# Fitting a minibinder to a helical surface of a Rhodobacterales DNA primase

A protein surface that mixes aliphatic and aromatic side chains with amides and acids poses a problem of balance. A binder gains by shielding nonpolar atoms from water, but it pays for crowding them and for burying polar groups without a partner. Here such a surface belonged to a DNA primase from Rhodobacterales, possibly a single domain of it, and the binder was a helical miniprotein of 64 residues.

Target sequence: MRPMLIAAFCLLPVMAVAENPMCAPTGEIVALAVEARKSGEEGPAAITAITAEMTGDVALYAPAVQPLVDWVYSLDEAQLAEDVAGSYVTQCEAQ

Starting binder sequence: NLEKFKKIIEKLVEEAKKSNDLALLLMAENIAETVGKYSFGKKGFEEEVEKLLEKIRKEVEEFQ

All structures and shifts in binding described here were computed, and none was measured. Each variant was built on and compared with the template, meaning the best design up to that point.

## p.Ile31Ala

The p.Ile31Ala variant was predicted to bind far worse than the starting design. Ile31, in the binder's second helix, had rested against the target's Ala64 and Leu68, and with alanine the binder could not be placed reliably. A lone methyl group probably left too much nonpolar space unfilled.

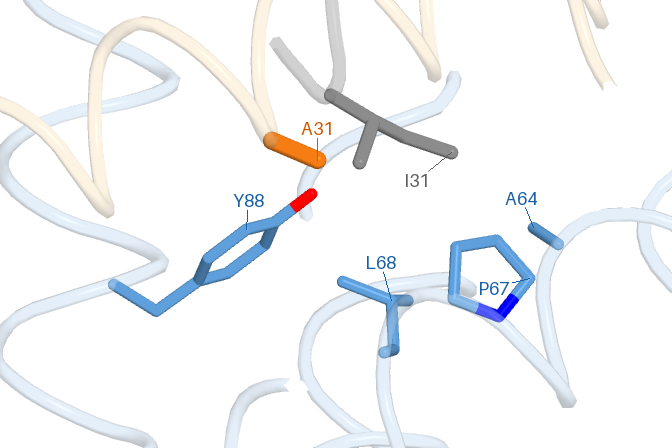
The p.Ile31Ala change near target Ala64, Pro67, Leu68 and Tyr88, with the old side chain gray, the new one orange and target residues blue. Only one of the repeated predictions is pictured each time, with dashes for its possible hydrogen bonds; the text follows the consensus of the predictions, so the two can differ.

## p.Phe40Tyr

With p.Phe40Tyr, predicted binding was essentially unchanged, and the starting design remained the template. Neither ring at this binder loop position held a steady contact with the target, so the added hydroxyl apparently had nothing to engage.

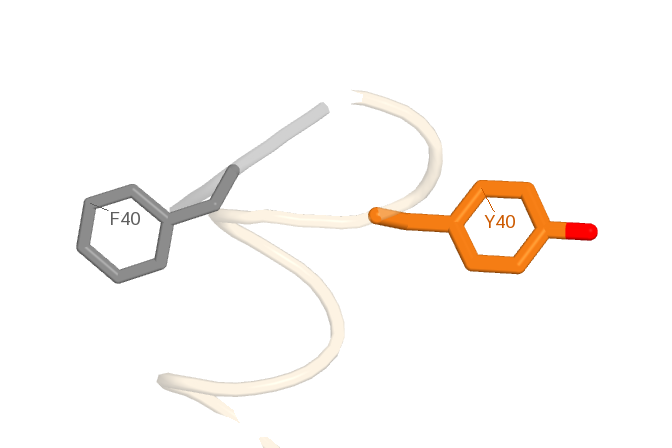
The p.Phe40Tyr change, with the old binder superimposed on the new pose.

## p.Glu33Met

The p.Glu33Met variant came out level in the prediction and was not kept. In the binder's second helix, methionine lay against target Gln95 as glutamate had, suggesting that this contact did not depend on a negative charge.

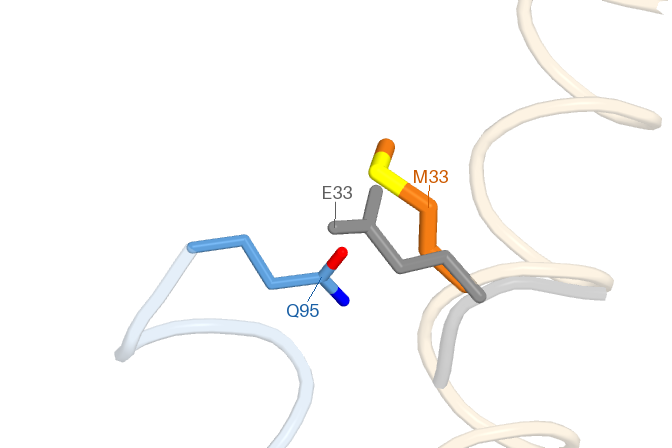
The p.Glu33Met change beside target Gln95.

## p.Ile8Ser + p.Leu26Tyr

Together, p.Ile8Ser + p.Leu26Tyr outperformed the template in silico, and both changes were carried forward. In the binder's first helix, Ser8 preserved isoleucine's contacts with target Gln66 and Pro67 and added a hydrogen bond to Asp70. In the second helix, Leu26 had only grazed target Met22, and Tyr26 found no lasting partner, while neighboring Met27 gained contact with target Pro63. A hydroxyl suits a carboxylate, making serine the likelier contributor, but neither change was tested alone.

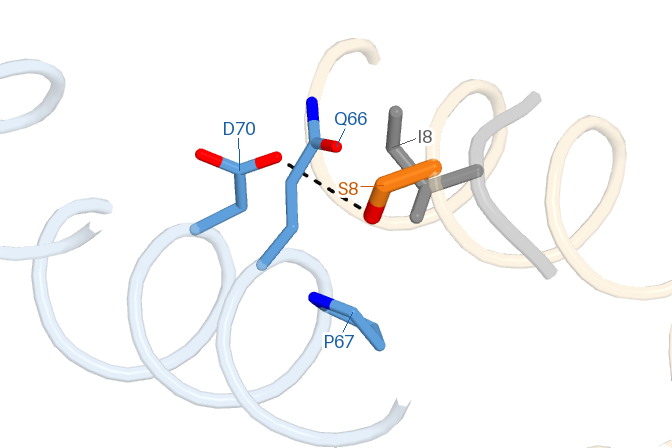
The p.Ile8Ser change with target Gln66, Pro67 and Asp70.

## p.Thr34Val

Predicted binding held steady with p.Thr34Val, so threonine stayed in the binder's second helix. Valine, similar in shape, still met target Tyr88, Gln91 and Cys92. Target Gln95 lost both its hydrogen bond to this position and its contact with binder Glu33. The bond therefore seemed dispensable, or was offset by the extra nonpolar surface.

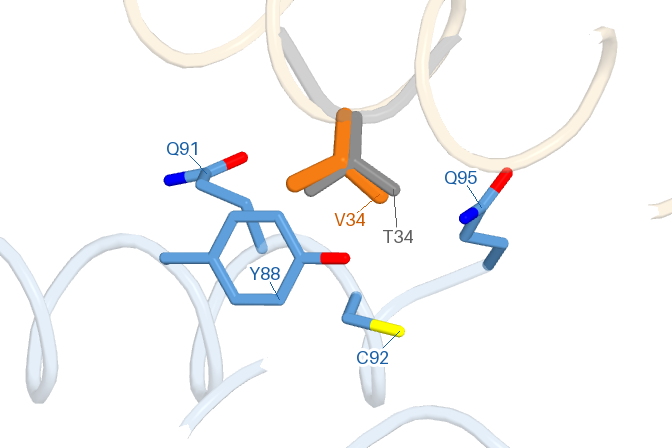
The p.Thr34Val change among target Tyr88, Gln91, Cys92 and Gln95.

## p.Ile9Phe

The p.Ile9Phe variant came out far behind in the prediction and was discarded. Both side chains reached target Pro67 from the binder's first helix, while target Pro63 exchanged its contact with binder Met27 for one with Leu12. These small shifts did not explain so large a loss, although the bulky ring may have disturbed how the helices sat together.

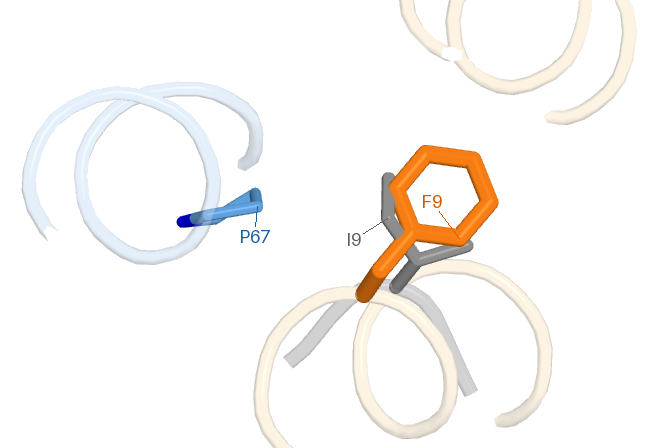
The p.Ile9Phe change next to target Pro67.

## p.Glu33Lys

Reversing a charge with p.Glu33Lys made no appreciable difference in silico, and the template stood. Lysine kept the contact with target Gln95. Since acidic, neutral and basic residues fared alike, binder position 33 appeared indifferent to charge.

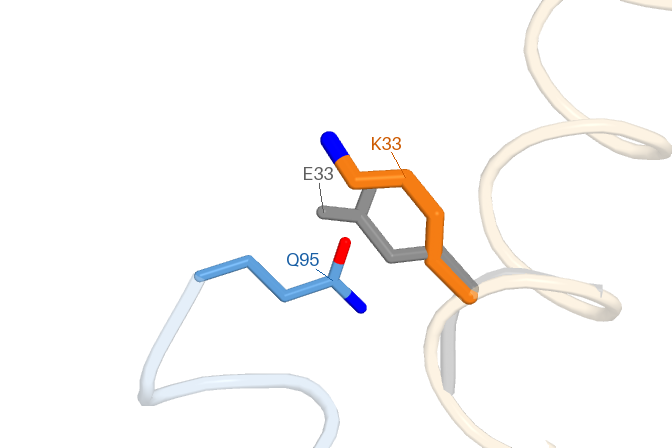
The p.Glu33Lys change beside target Gln95.

## p.Leu24Ile + p.Ile31Trp

Predicted binding was much weaker with p.Leu24Ile + p.Ile31Trp, and neither change was retained. Binder Ile24, in the second helix, lost leucine's contact with target Pro63. Binder Trp31 gave up target Leu68 and spread across Met22, Thr26, Pro63, Ala64 and Pro67, while binder Met27 parted from target Pro63 and Ala64. The indole may have been too large for isoleucine's place, though the two changes could not be separated. Touching more residues need not mean fitting better.

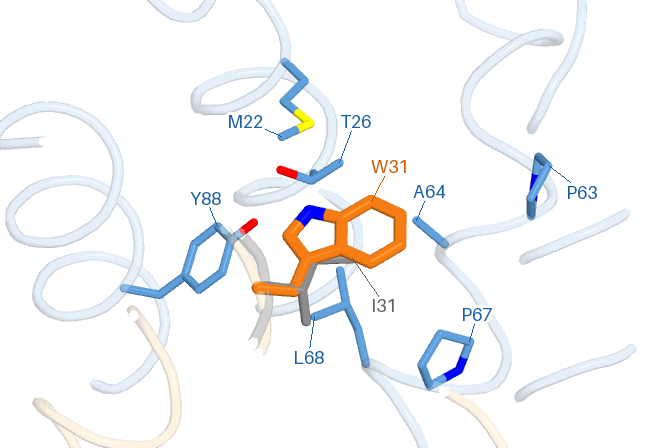
The p.Ile31Trp change, with the old binder superimposed on the new pose, near target Met22, Thr26, Pro63, Ala64, Pro67 and Leu68.

## p.Lys4Asn + p.Ile31Val

The pair p.Lys4Asn + p.Ile31Val was predicted to bind about as well as the template, which it did not replace. Asn4, in the binder's first helix, met target Asp70 as lysine had. Binder Val31 retained target Leu68 but lost Ala64, and binder Leu12 gained contact with target Pro63. Valine apparently preserved enough of isoleucine's branched shape to do what alanine could not.

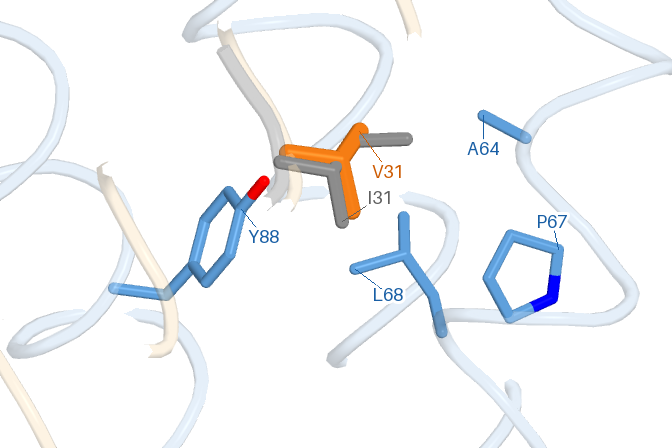
The p.Ile31Val change with target Ala64, Pro67, Leu68 and Tyr88.

## p.Lys4Arg + p.Ser8Phe

Combining p.Lys4Arg + p.Ser8Phe gave a variant that underperformed in silico and was set aside. Binder Arg4 formed a salt bridge with target Asp70, and binder Leu12 reached target Pro63. Binder Phe8 still lay against target Gln66 and Pro67 but lacked serine's hydrogen bond to Asp70. One reading is that position 8 preferred a small polar residue and the salt bridge could not compensate, although arginine may have carried its own cost.

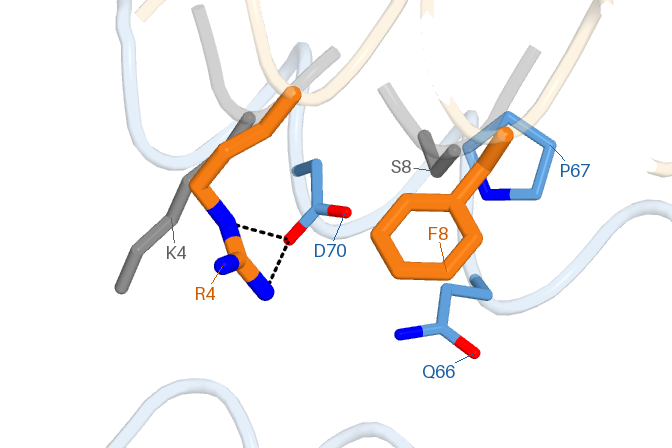
The p.Lys4Arg and p.Ser8Phe changes with target Gln66, Pro67 and Asp70.

## p.Asn30Thr

The p.Asn30Thr change was neutral in the prediction and was not adopted. Either small polar residue in the binder's second helix touched target Met22. Binder Met27 lost its contact with target Pro63 at no evident cost.

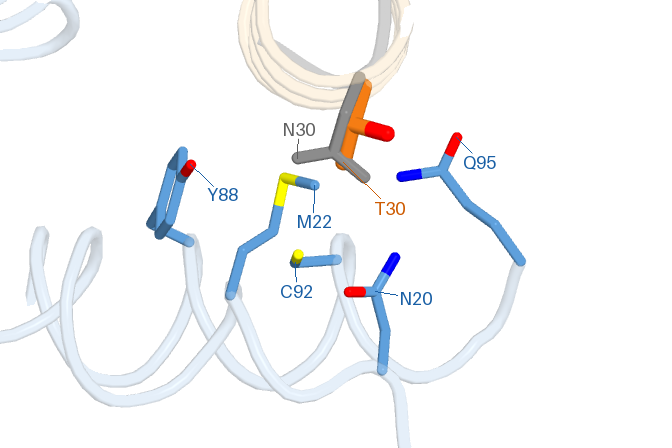
The p.Asn30Thr change near target Asn20, Met22, Tyr88, Cys92 and Gln95.

## p.Phe5Ile

With p.Phe5Ile, the binder was predicted to bind worse, so phenylalanine stayed in its first helix. The ring had spanned target Pro67 and Trp71, whereas isoleucine met Asp70 and Trp71. Binder Ile9 also lost target Pro67, and binder Leu12 replaced Met27 against target Pro63. Aromatic faces pair well with proline rings, which may be why an aliphatic substitute fell short.

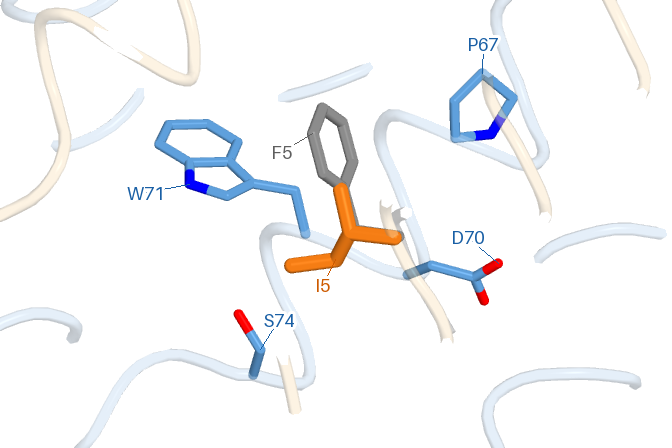
The p.Phe5Ile change with target Pro67, Asp70, Trp71 and Ser74.

## p.Ile31Trp + p.Tyr38Trp

The variant carrying p.Ile31Trp + p.Tyr38Trp came out behind in the prediction and was dropped. Binder Trp31 again lost target Leu68 while reaching Met22, Thr26 and Pro63. In the binder loop after the second helix, Trp38 lost target Tyr88 but gained Leu75, Gln79 and a hydrogen bond to Ser87.

Elsewhere, binder Ser8 lost its bond to target Asp70, and binder Met27 left target Pro63 and Ala64, with binder Leu12 picking up Pro63. The added bulk plausibly unseated the binder, but the effect of Trp38 alone remained unknown.

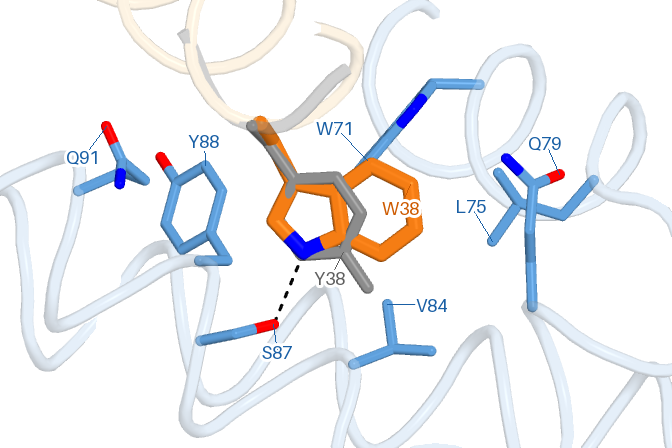
The p.Tyr38Trp change among target Trp71, Leu75, Gln79, Val84, Ser87 and Tyr88.

## p.Phe5Tyr + p.Leu12Val

For p.Phe5Tyr + p.Leu12Val, predicted binding scarcely moved, and the template was retained. Binder Tyr5 kept target Pro67 and Trp71 and added Asp70. Farther along the same helix, Val12 met target Pro67, whereas leucine had only brushed Pro63. The result was consistent with position 5 needing an aromatic ring and tolerating a hydroxyl on it.

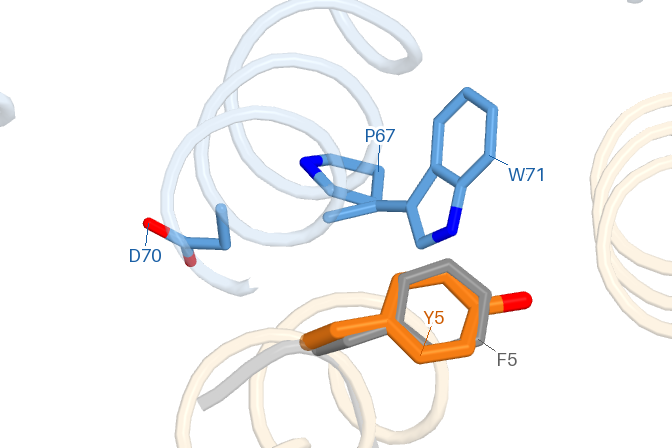
The p.Phe5Tyr change with target Pro67, Asp70 and Trp71.

## p.Val35Met

Predicted binding was weaker with p.Val35Met, which was not carried forward. Valine in the binder's second helix had sat against target Trp71, and methionine reached Tyr88 as well. The contacts alone did not account for the loss, though a longer, flexible chain may have been costly to fit there.

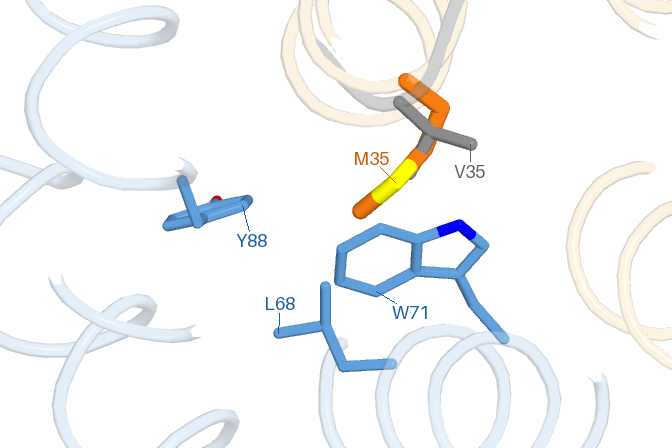
The p.Val35Met change near target Leu68, Trp71 and Tyr88.

## p.Tyr38Leu

The p.Tyr38Leu variant came out ahead in the prediction and became the template. From the binder loop, leucine maintained tyrosine's contacts with target Trp71, Ser87 and Tyr88 and traded Val84 for Gln91. A compact aliphatic group may have settled against the target's aromatic rings more easily than another large ring did.

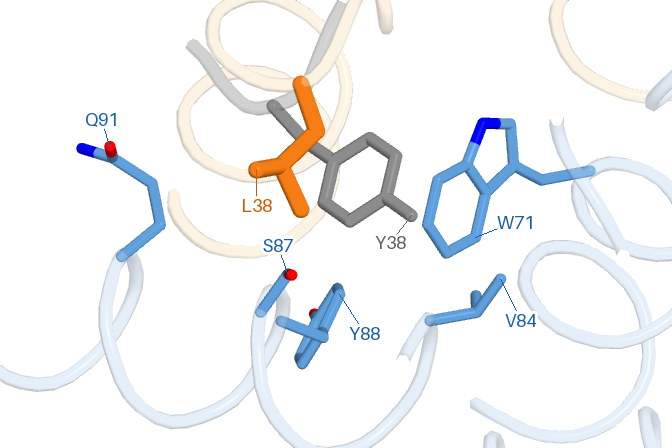
The p.Tyr38Leu change among target Trp71, Val84, Ser87, Tyr88 and Gln91.

## p.Ile9Thr + p.Thr34Ile

With p.Ile9Thr + p.Thr34Ile, predicted binding was stronger, and both changes entered the template. Binder Thr9 only skimmed target Pro67. Binder Ile34 lay against target Tyr88, Gln91, Cys92 and Gln95, without threonine's hydrogen bond. Phe45, in the binder's third helix, gained contact with target Trp71, while binder Glu33 lost target Gln95.

Since valine at position 34 had been neutral, isoleucine's extra carbon may have filled useful space. Less bulk at position 9 could also have helped, given how phenylalanine had fared there, so neither change could take sole credit.

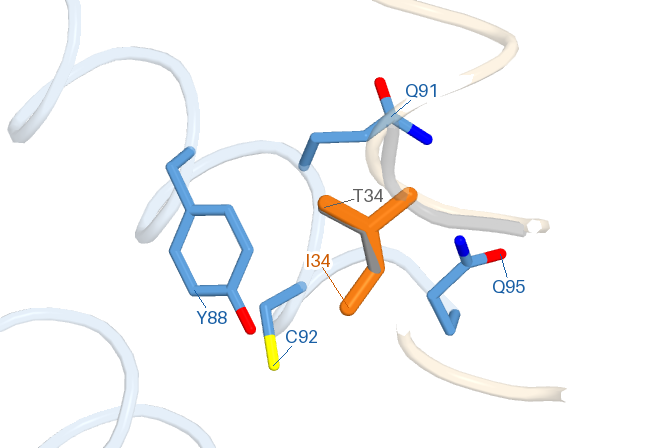
The p.Thr34Ile change among target Tyr88, Gln91, Cys92 and Gln95.

## p.Asn30His

In silico, p.Asn30His performed on a par with the template and was not kept. Histidine touched target Met22, as asparagine and threonine had, suggesting that binder position 30 placed few demands on shape.

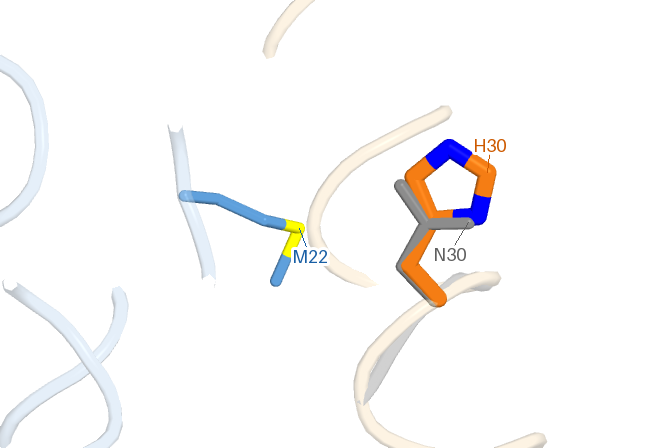
The p.Asn30His change beside target Met22.

## p.Lys4His

The p.Lys4His change left predicted binding about the same, and lysine stayed. Histidine kept the contact with target Asp70, and binder Val35 gained one with target Tyr88. As with asparagine earlier, a full positive charge seemed unnecessary at binder position 4.

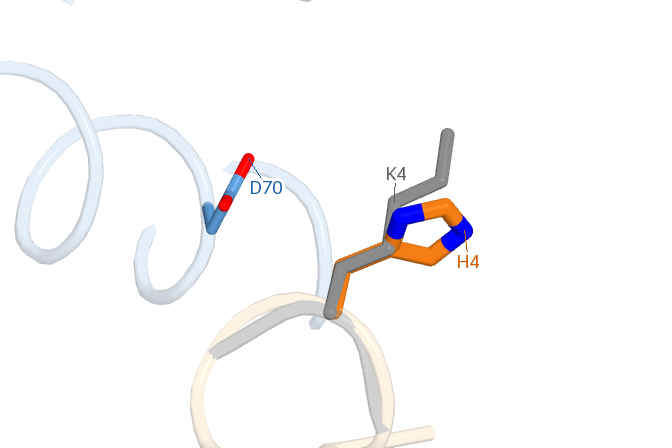
The p.Lys4His change beside target Asp70.

## The resulting design

The best design overall carried p.Ile8Ser + p.Ile9Thr + p.Leu26Tyr + p.Thr34Ile + p.Tyr38Leu and was predicted to bind far better than the start.

Final binder sequence: NLEKFKKSTEKLVEEAKKSNDLALLYMAENIAEIVGKLSFGKKGFEEEVEKLLEKIRKEVEEFQ

Its confidently modelled interface extended along the binder loop. There, the Ser39 backbone formed a hydrogen bond with target Gln79, and Lys42 made a salt bridge with target Asp76. Binder Phe40, initially without a steady partner, now met target Trp71, Gln79, Glu82, Val84 and Ser87, so its early tolerance of tyrosine might no longer hold.

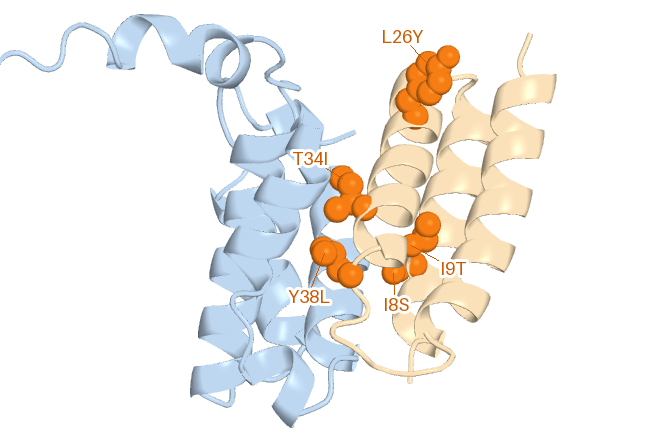
The whole final complex, with the target pale blue, the binder pale orange and side chains that differ from the start as orange spheres.

## What this target wants from a binder

The predictions favored closely sized nonpolar side chains over the target surface running from Ala64 to Trp71 and across to Tyr88. On the binder, that meant an aromatic ring at position 5, isoleucine or valine at 31, valine at 35 and leucine at 38, with Phe40 and Phe45 also lining target Trp71. Paired changes supported isoleucine at 34, threonine at 9, and serine at 8 as a hydrogen-bond donor to target Asp70. Binder positions 4, 30 and 33 accepted varied chemistry with little effect.

The predictions disfavored alanine at 31, isoleucine in place of the ring at 5, and added bulk at 9 or 35. Variants that included tryptophan at 31 or phenylalanine at 8 also fell behind, even when they made new contacts.